The target is a bacterial Holliday junction resolvase.

Target sequence: MNSRNKGAKGERELSNILKEKGFTDCRRGQQYCGSNGDADVVGLQGIHIECKRVQKLNLENAMQQAINDAREDEIPAVFHRQDRKKWKVTLLLDDFVTLYKKAQH

Starting minibinder sequence: QELTLEELYDQLWKTFLSALAAYNAGKLTKAQVRAATAKARRIIKQLLEKETDEEGLIFYEDVGEYVTTRLAELMEAVKEREAQ

In silico complex, binder last:
Amino acid sequence: MNSRNKGAKGERELSNILKEKGFTDCRRGQQYCGSNGDADVVGLQGIHIECKRVQKLNLENAMQQAINDAREDEIPAVFHRQDRKKWKVTLLLDDFVTLYKKAQH
Amino acid sequence: QELTLEELYDQLWKTFLSALAAYNAGKLTKAQVRAATAKARRIIKQLLEKETDEEGLIFYEDVGEYVTTRLAELMEAVKEREAQ
Repeated sequence: MNSRNKGAKGERELSNILKEKGFTDCRRGQQYCGSNGDADVVGLQGIHIECKRVQKLNLENAMQQAINDAREDEIPAVFHRQDRKKWKVTLLLDDFVTLYKKAQH
Repeated sequence: QELTLEELYDQLWKTFLSALAAYNAGKLTKAQVRAATAKARRIIKQLLEKETDEEGLIFYEDVGEYVTTRLAELMEAVKEREAQ
């Protein structure tokens, strides 16, 4: 699988899992933009998703990409997995605390 | 005509998500889950037969195993609902 196809398949995988979890409007983001790239997957309100379905993840680079591309009102998030491993989500600490406080109420 | 890898992959997800939507609407039967599971397994077989790249095979095995497991869990959920 070439790198373009692998990225697209991973983005569709994540989109479909999020649909399964009740976010039925989730889909792959569009691949063109004016100033900033679109999220790799869209449909989680308030979250900017960078999707990395890769065996070797450079997490710092992925987080910086998410931070740079997120809108002001979005939490940057890296959704990532290796083959045969669970999906994981990496957030900035302060953003996790914000979400956790909202869920408590 | 033979479906592409991309079309087969999309059909796999559509098969599972359609069954789940029917379950959430209270409309899914054991027979329908059985049919969805059989269809998913045929699609997985086609994906694994058509893909020649080793990383691609691992990818489709992973997703296929996920979907198959979720459909088995959905069958148990339908059985539980019908027993009530």

All structures and binding effects here are computed rather than measured, so they may be mistaken.

What happens if we change Y to R at position 66, in the binder's third helix? The design ranks worse. Y66 rests against target I17 and hydrogen-bonds to target E20. Arginine keeps the I17 contact and forms a salt bridge with E20, but brings its positive charge near target K21. That repulsion, or the contacts lost by binder Y9 and W13, may outweigh the bridge. The starting design remains the parent sequence, the one on which the next trial builds.

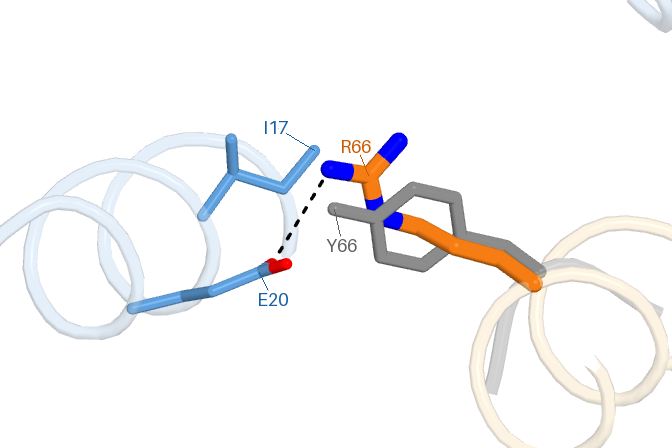
Y to R at position 66 beside target I17 and E20, with the old side chain gray, the new one orange and target residues blue. Here and below, any dashes link polar atoms that lie close in one sampled model; a bond that most other predictions lack is treated as absent in the text.

How about W to M at position 13, in the first helix, together with E to D at position 55, in the third? This ranks far worse, and no reliable bound arrangement emerges. In the parent sequence, W13 covers target E13, N16 and I17, while E55 pairs with target K6. Methionine offers less surface and aspartate less reach, so either could be responsible.

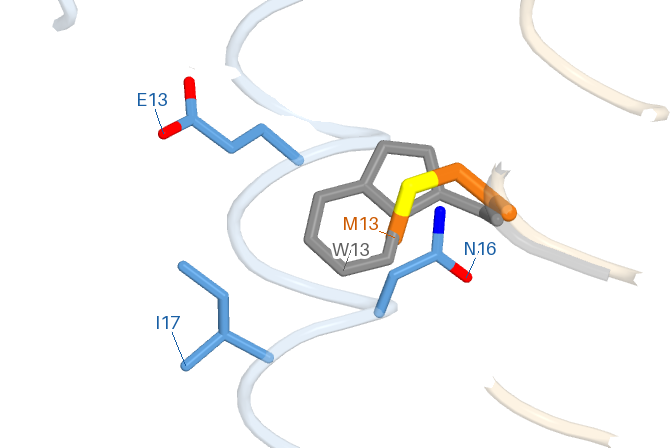
W to M at position 13, overlaid on the parent's pose, with target E13, N16 and I17.

Suppose we try D to W at position 62 and Y to F at position 66? The ranking is again far worse, with the binder's placement uncertain. D62, in the third helix, forms salt bridges with target R53 and R81 and hydrogen-bonds to the backbone of target R84. Tryptophan replaces that charge with bulk, while phenylalanine lacks the hydroxyl that Y66 offers to target E20. We cannot separate the effects.

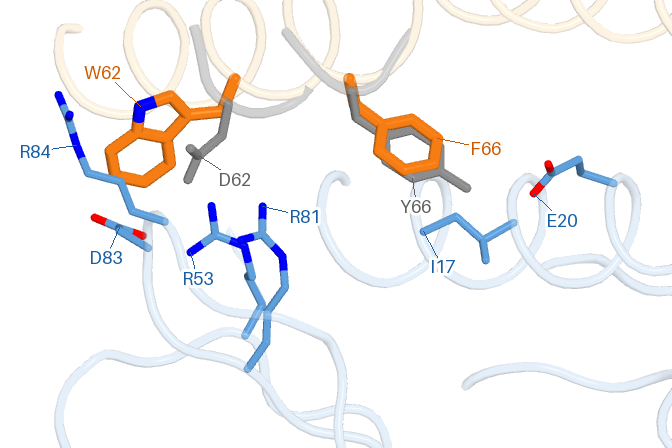
D to W at position 62 and Y to F at position 66, with target I17, E20, R53, R81, D83 and R84.

What does E to D at position 6, in the first helix, do? It ranks better and is carried forward. Glutamate lies along target R12 and pairs with its charge. The shorter aspartate keeps that salt bridge and also engages target K9, plausibly because its carboxylate sits well between these basic side chains. Elsewhere, binder Y60 meets target M1, and binder V63 leaves target E13.

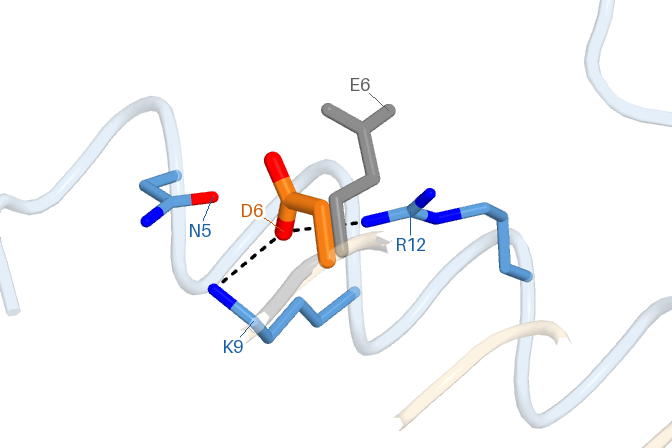
E to D at position 6, with target N5, K9 and R12.

Where do F to Y at position 16 and E to W at position 55 take us? The pair ranks better, and both edits join the parent sequence. In the first helix, Y16 keeps the ring's contact with target E20 and adds a hydrogen bond through its hydroxyl. W55 gives up the salt bridge to target K6, but spreads across target M1, K6, K9 and R53 and hydrogen-bonds to D83. Lysine and arginine have long hydrocarbon stems that can suit an aromatic ring. This trial alone cannot divide the credit.

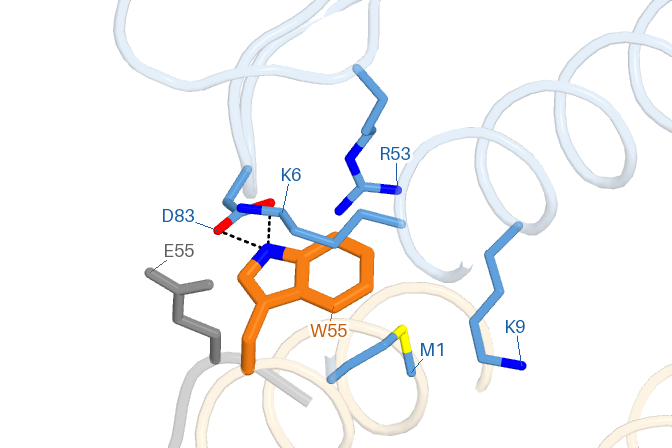
E to W at position 55, with target M1, K6, K9, R53 and D83.

And if we now go back, D to E at position 6? The design ranks about the same, so D6 stays. By now the aspartate no longer bridges to target K9, and both acids pair with target R12, though glutamate lies less closely against it. In this setting, side-chain length seems to matter little.

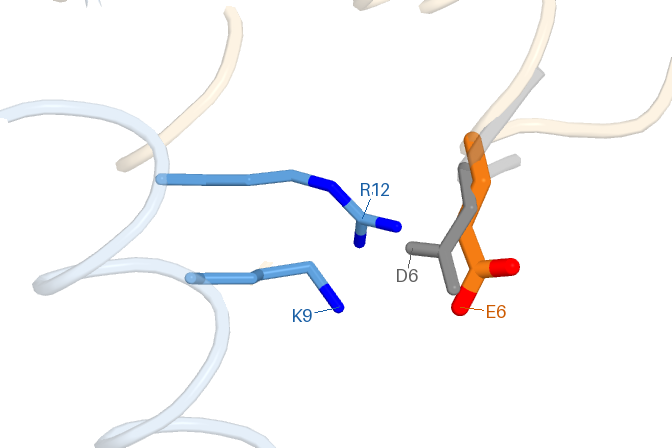
D to E at position 6, with target K9 and R12.

What about Y to R at position 66 again, this time with K to E at position 79? Together they rank better and give us a new parent sequence. As before, R66 touches target I17, trades a hydrogen bond for a salt bridge with E20, and sits near K21. Position 79, also in the third helix, has no lasting contact with the target as either residue. Binder E61 and D62 lose their bridges to target R84 and R53, respectively.

These contacts do not explain why the result differs from the first trial. The intervening edits may matter, or E79 may act indirectly, perhaps by making the binder more negative opposite a basic surface.

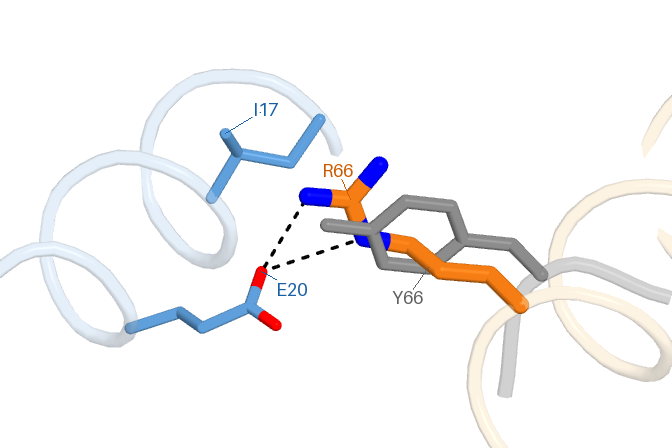
Y to R at position 66, with target I17 and E20.

How does the binder fare with D to N at position 62 and R to M at position 70? It ranks far worse, and the prediction settles on no clear binding position. D62 pairs with target R81, despite lying near the like charge of target E13. R70, farther along the third helix, pairs with target E20. Both replacements are roughly similar in size but neutral, which suggests that at least one of these charges matters.

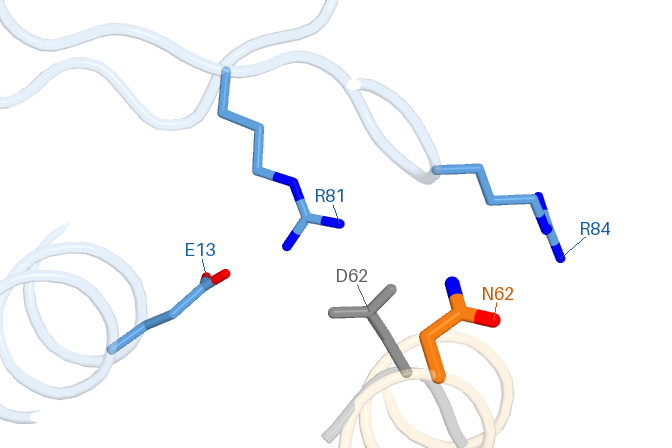
D to N at position 62, overlaid on the parent's pose, with target E13, R81 and R84.

What would you expect from L to K at position 17 with D to Y at position 62? The result ranks far worse, leaving no dependable model of the complex. L17, in the first helix, lies against target K19 and E20, so lysine introduces a charge where a nonpolar side chain fits. Tyrosine, meanwhile, cannot preserve the salt bridge from D62 to target R81. Either edit might do the damage.

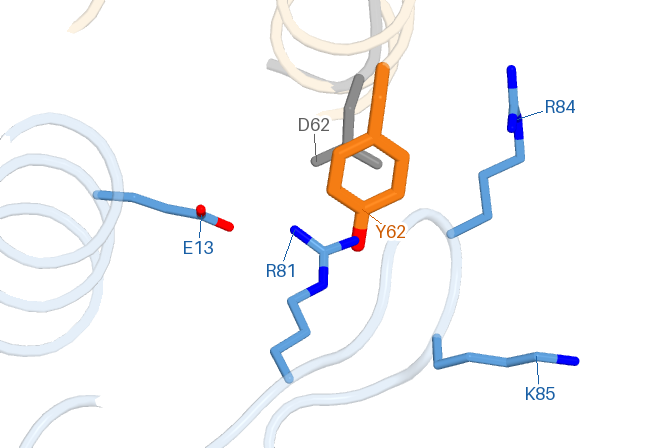
D to Y at position 62, overlaid on the parent's pose, with target E13, R81, R84 and K85.

What comes of D to V at position 53, in the loop before the third helix? This edit alone ranks far worse. Binder D53 nestles against target M1 and hydrogen-bonds to its backbone, whereas valine only grazes it and has no polar group for that bond. An aspartate just before a helix can also cap it, so local structure may suffer too.

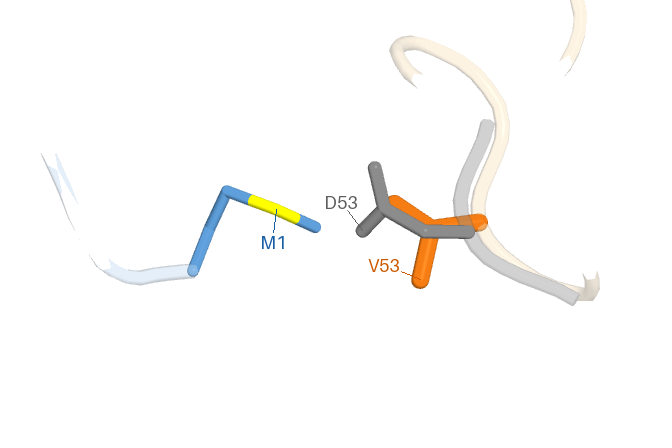
D to V at position 53, with target M1.

Now consider Y to E at position 9 with R to L at position 70: how do they compare? They rank far worse than the parent sequence. In the first helix, Y9 leans on target R12, and its replacement forms salt bridges with target K9 and R12. L70 still touches target E20 but cannot pair with its charge, and binder Y16 loses its hydrogen bond there too. Binder D62 regains its bridge to target R53. New salt bridges evidently guarantee nothing: the lost ring or the weakened hold on E20 may cost more.

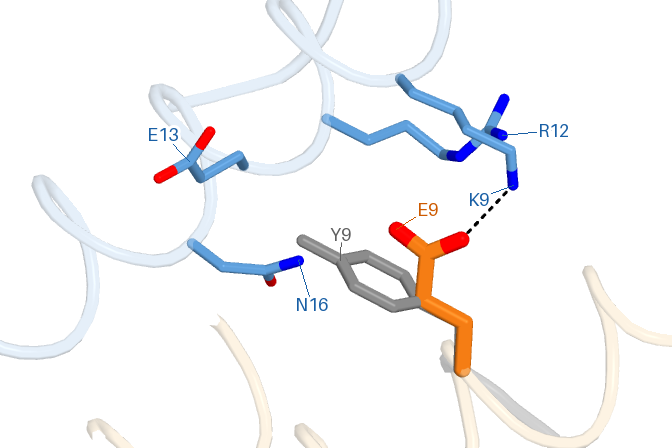
Y to E at position 9, with target K9, R12, E13 and N16.

What follows from L to Q at position 17 and I to M at position 58? The ranking is far worse, and the binder cannot be placed with confidence. Glutamine puts a polar amide where leucine meets target K19 and E20. In the third helix, flexible methionine replaces the branched isoleucine that sits against target D83 and R84. Both edits could loosen a close fit, but neither is isolated.

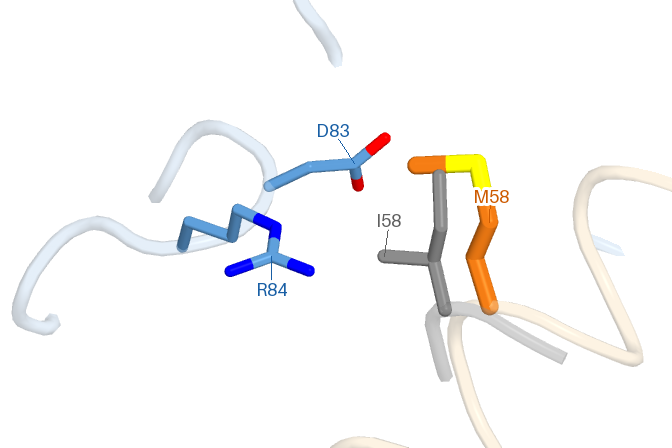
I to M at position 58, with target D83 and R84.

And R to S at position 66? Serine ranks far worse. Arginine reaches target I17 and E20, while serine holds no consistent contact with the target. Binder Y9 and D62 gain polar contacts, but W55, I58 and F59 each lose an interaction. Since both tyrosine and arginine span this gap, reach appears important here, even at the price of a like charge near target K21.

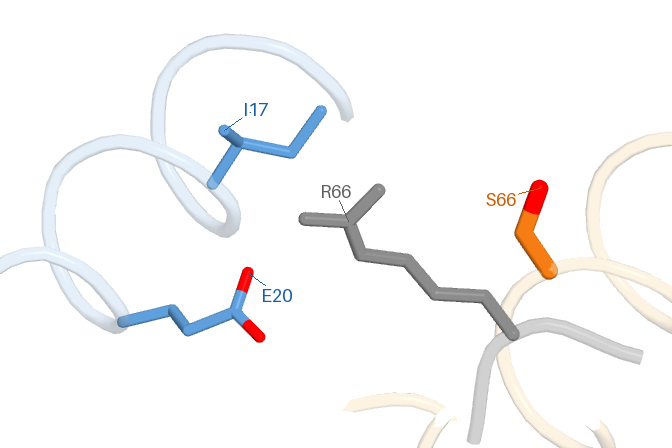
R to S at position 66, with target I17 and E20.

What if D to S at position 6 accompanies D to N at position 62? The design ranks far worse and yields no trustworthy pose. The edits remove the charges that pair with target R12 and R81, respectively. Every variant without D62 so far has ranked far worse, but each carries another edit, so its importance remains an inference.

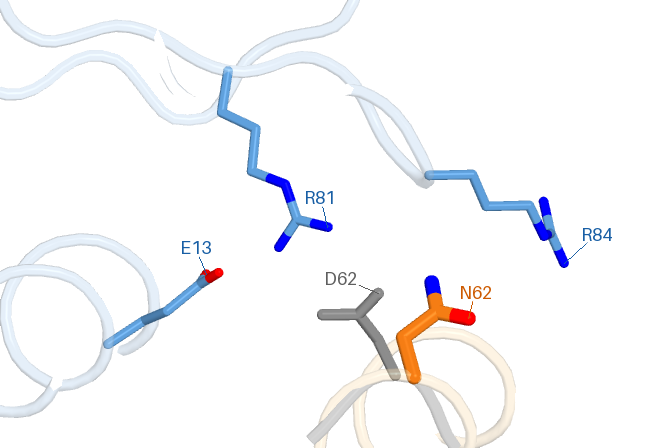
D to N at position 62, overlaid on the parent's pose, with target E13, R81 and R84.

How do Y to P at position 16 and W to I at position 55 turn out? This combination ranks far worse. Proline scarcely reaches target E20, loses tyrosine's hydrogen bond and may distort the first helix. Isoleucine only brushes target M1 and K6, giving up tryptophan's contacts with K9 and D83. Neighboring contacts shift as well, and the blame cannot be assigned to one edit.

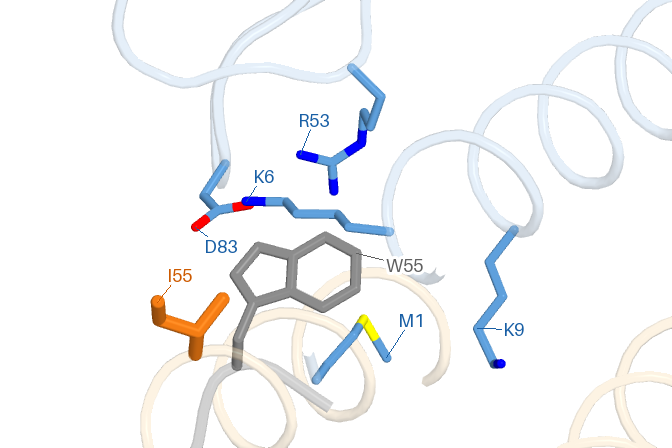
W to I at position 55, with target M1, K6, K9, R53 and D83.

What does W to E at position 55 do by itself? Restoring the original residue ranks worse. Glutamate recovers its salt bridge with target K6, and binder D62 pairs with target R53 again, but the ring's coverage of target M1, K6 and K9 and its hydrogen bond to D83 are gone. With this position isolated, broad aromatic contact appears to serve better than a charge pair.

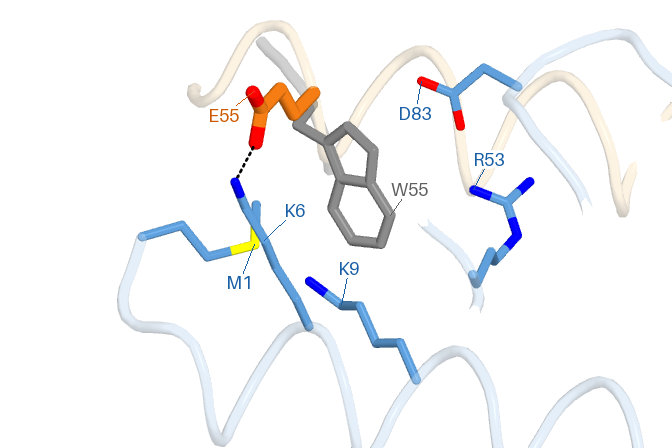
W to E at position 55, with target M1, K6, K9, R53 and D83.

And what about L to K at position 17 on its own? It ranks far worse, with no convincing bound arrangement. Lysine might pair with target E20, but leucine also touches target K19, which could repel it. This edit is enough to produce a drop like the one seen alongside Y62. Together with the less conclusive glutamine trial, it suggests that a nonpolar side chain suits this position.

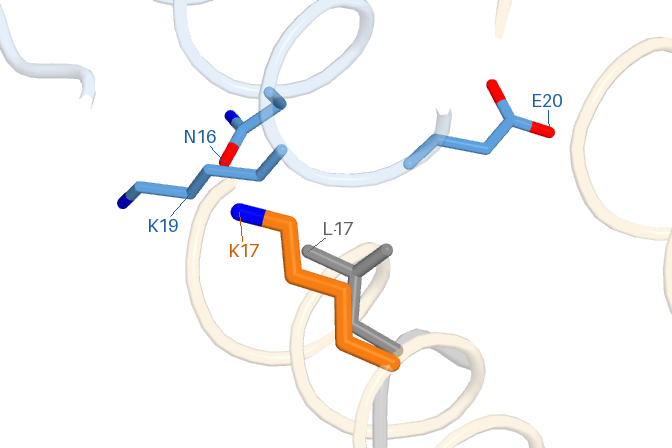
L to K at position 17, overlaid on the parent's pose, with target N16, K19 and E20.

The best design overall is therefore the parent sequence from the seventh trial, carrying D6, Y16, W55, R66 and E79. It ranks far better than the starting design, and its interface is predicted with confidence.

Final sequence: QELTLDELYDQLWKTYLSALAAYNAGKLTKAQVRAATAKARRIIKQLLEKETDEWGLIFYEDVGERVTTRLAELMEAVEEREAQ

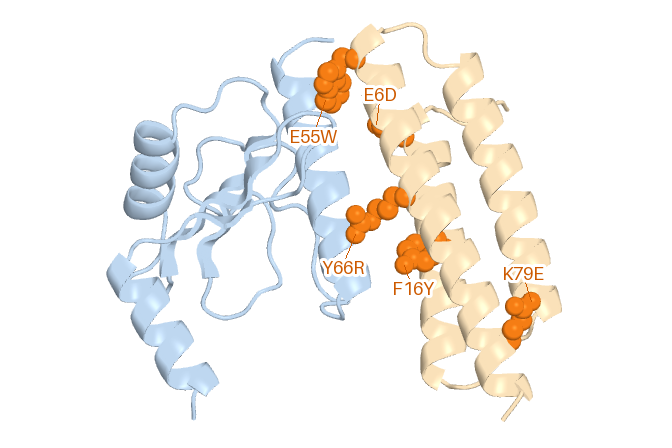
The final complex, with the target pale blue, the binder pale orange and side chains that differ from the start as orange spheres.

So what does this target want from a binder? Single edits give the clearest evidence. The predictions favor tryptophan at binder position 55, covering target M1, K6 and K9, and aspartate at 53, bonding to the backbone of target M1. They favor leucine at 17, against target K19 and E20, and a long side chain at 66 that reaches target I17 and E20, with the choice of arginine or tyrosine depending on the rest of the sequence. At 6, either acid can pair with target R12.

Paired edits lend less certain support to binder Y9 against target R12, W13 over target N16 and I17, Y16 and R70 holding target E20, I58 against target D83 and R84, and D62 facing target R81. The predictions argue against lysine at 17, valine at 53 and serine at 66, and more tentatively against proline at 16 or removing the charges at 62 and 70. Although this target surface is rich in charges, they favor keeping close side-chain packing over trading it for another salt bridge.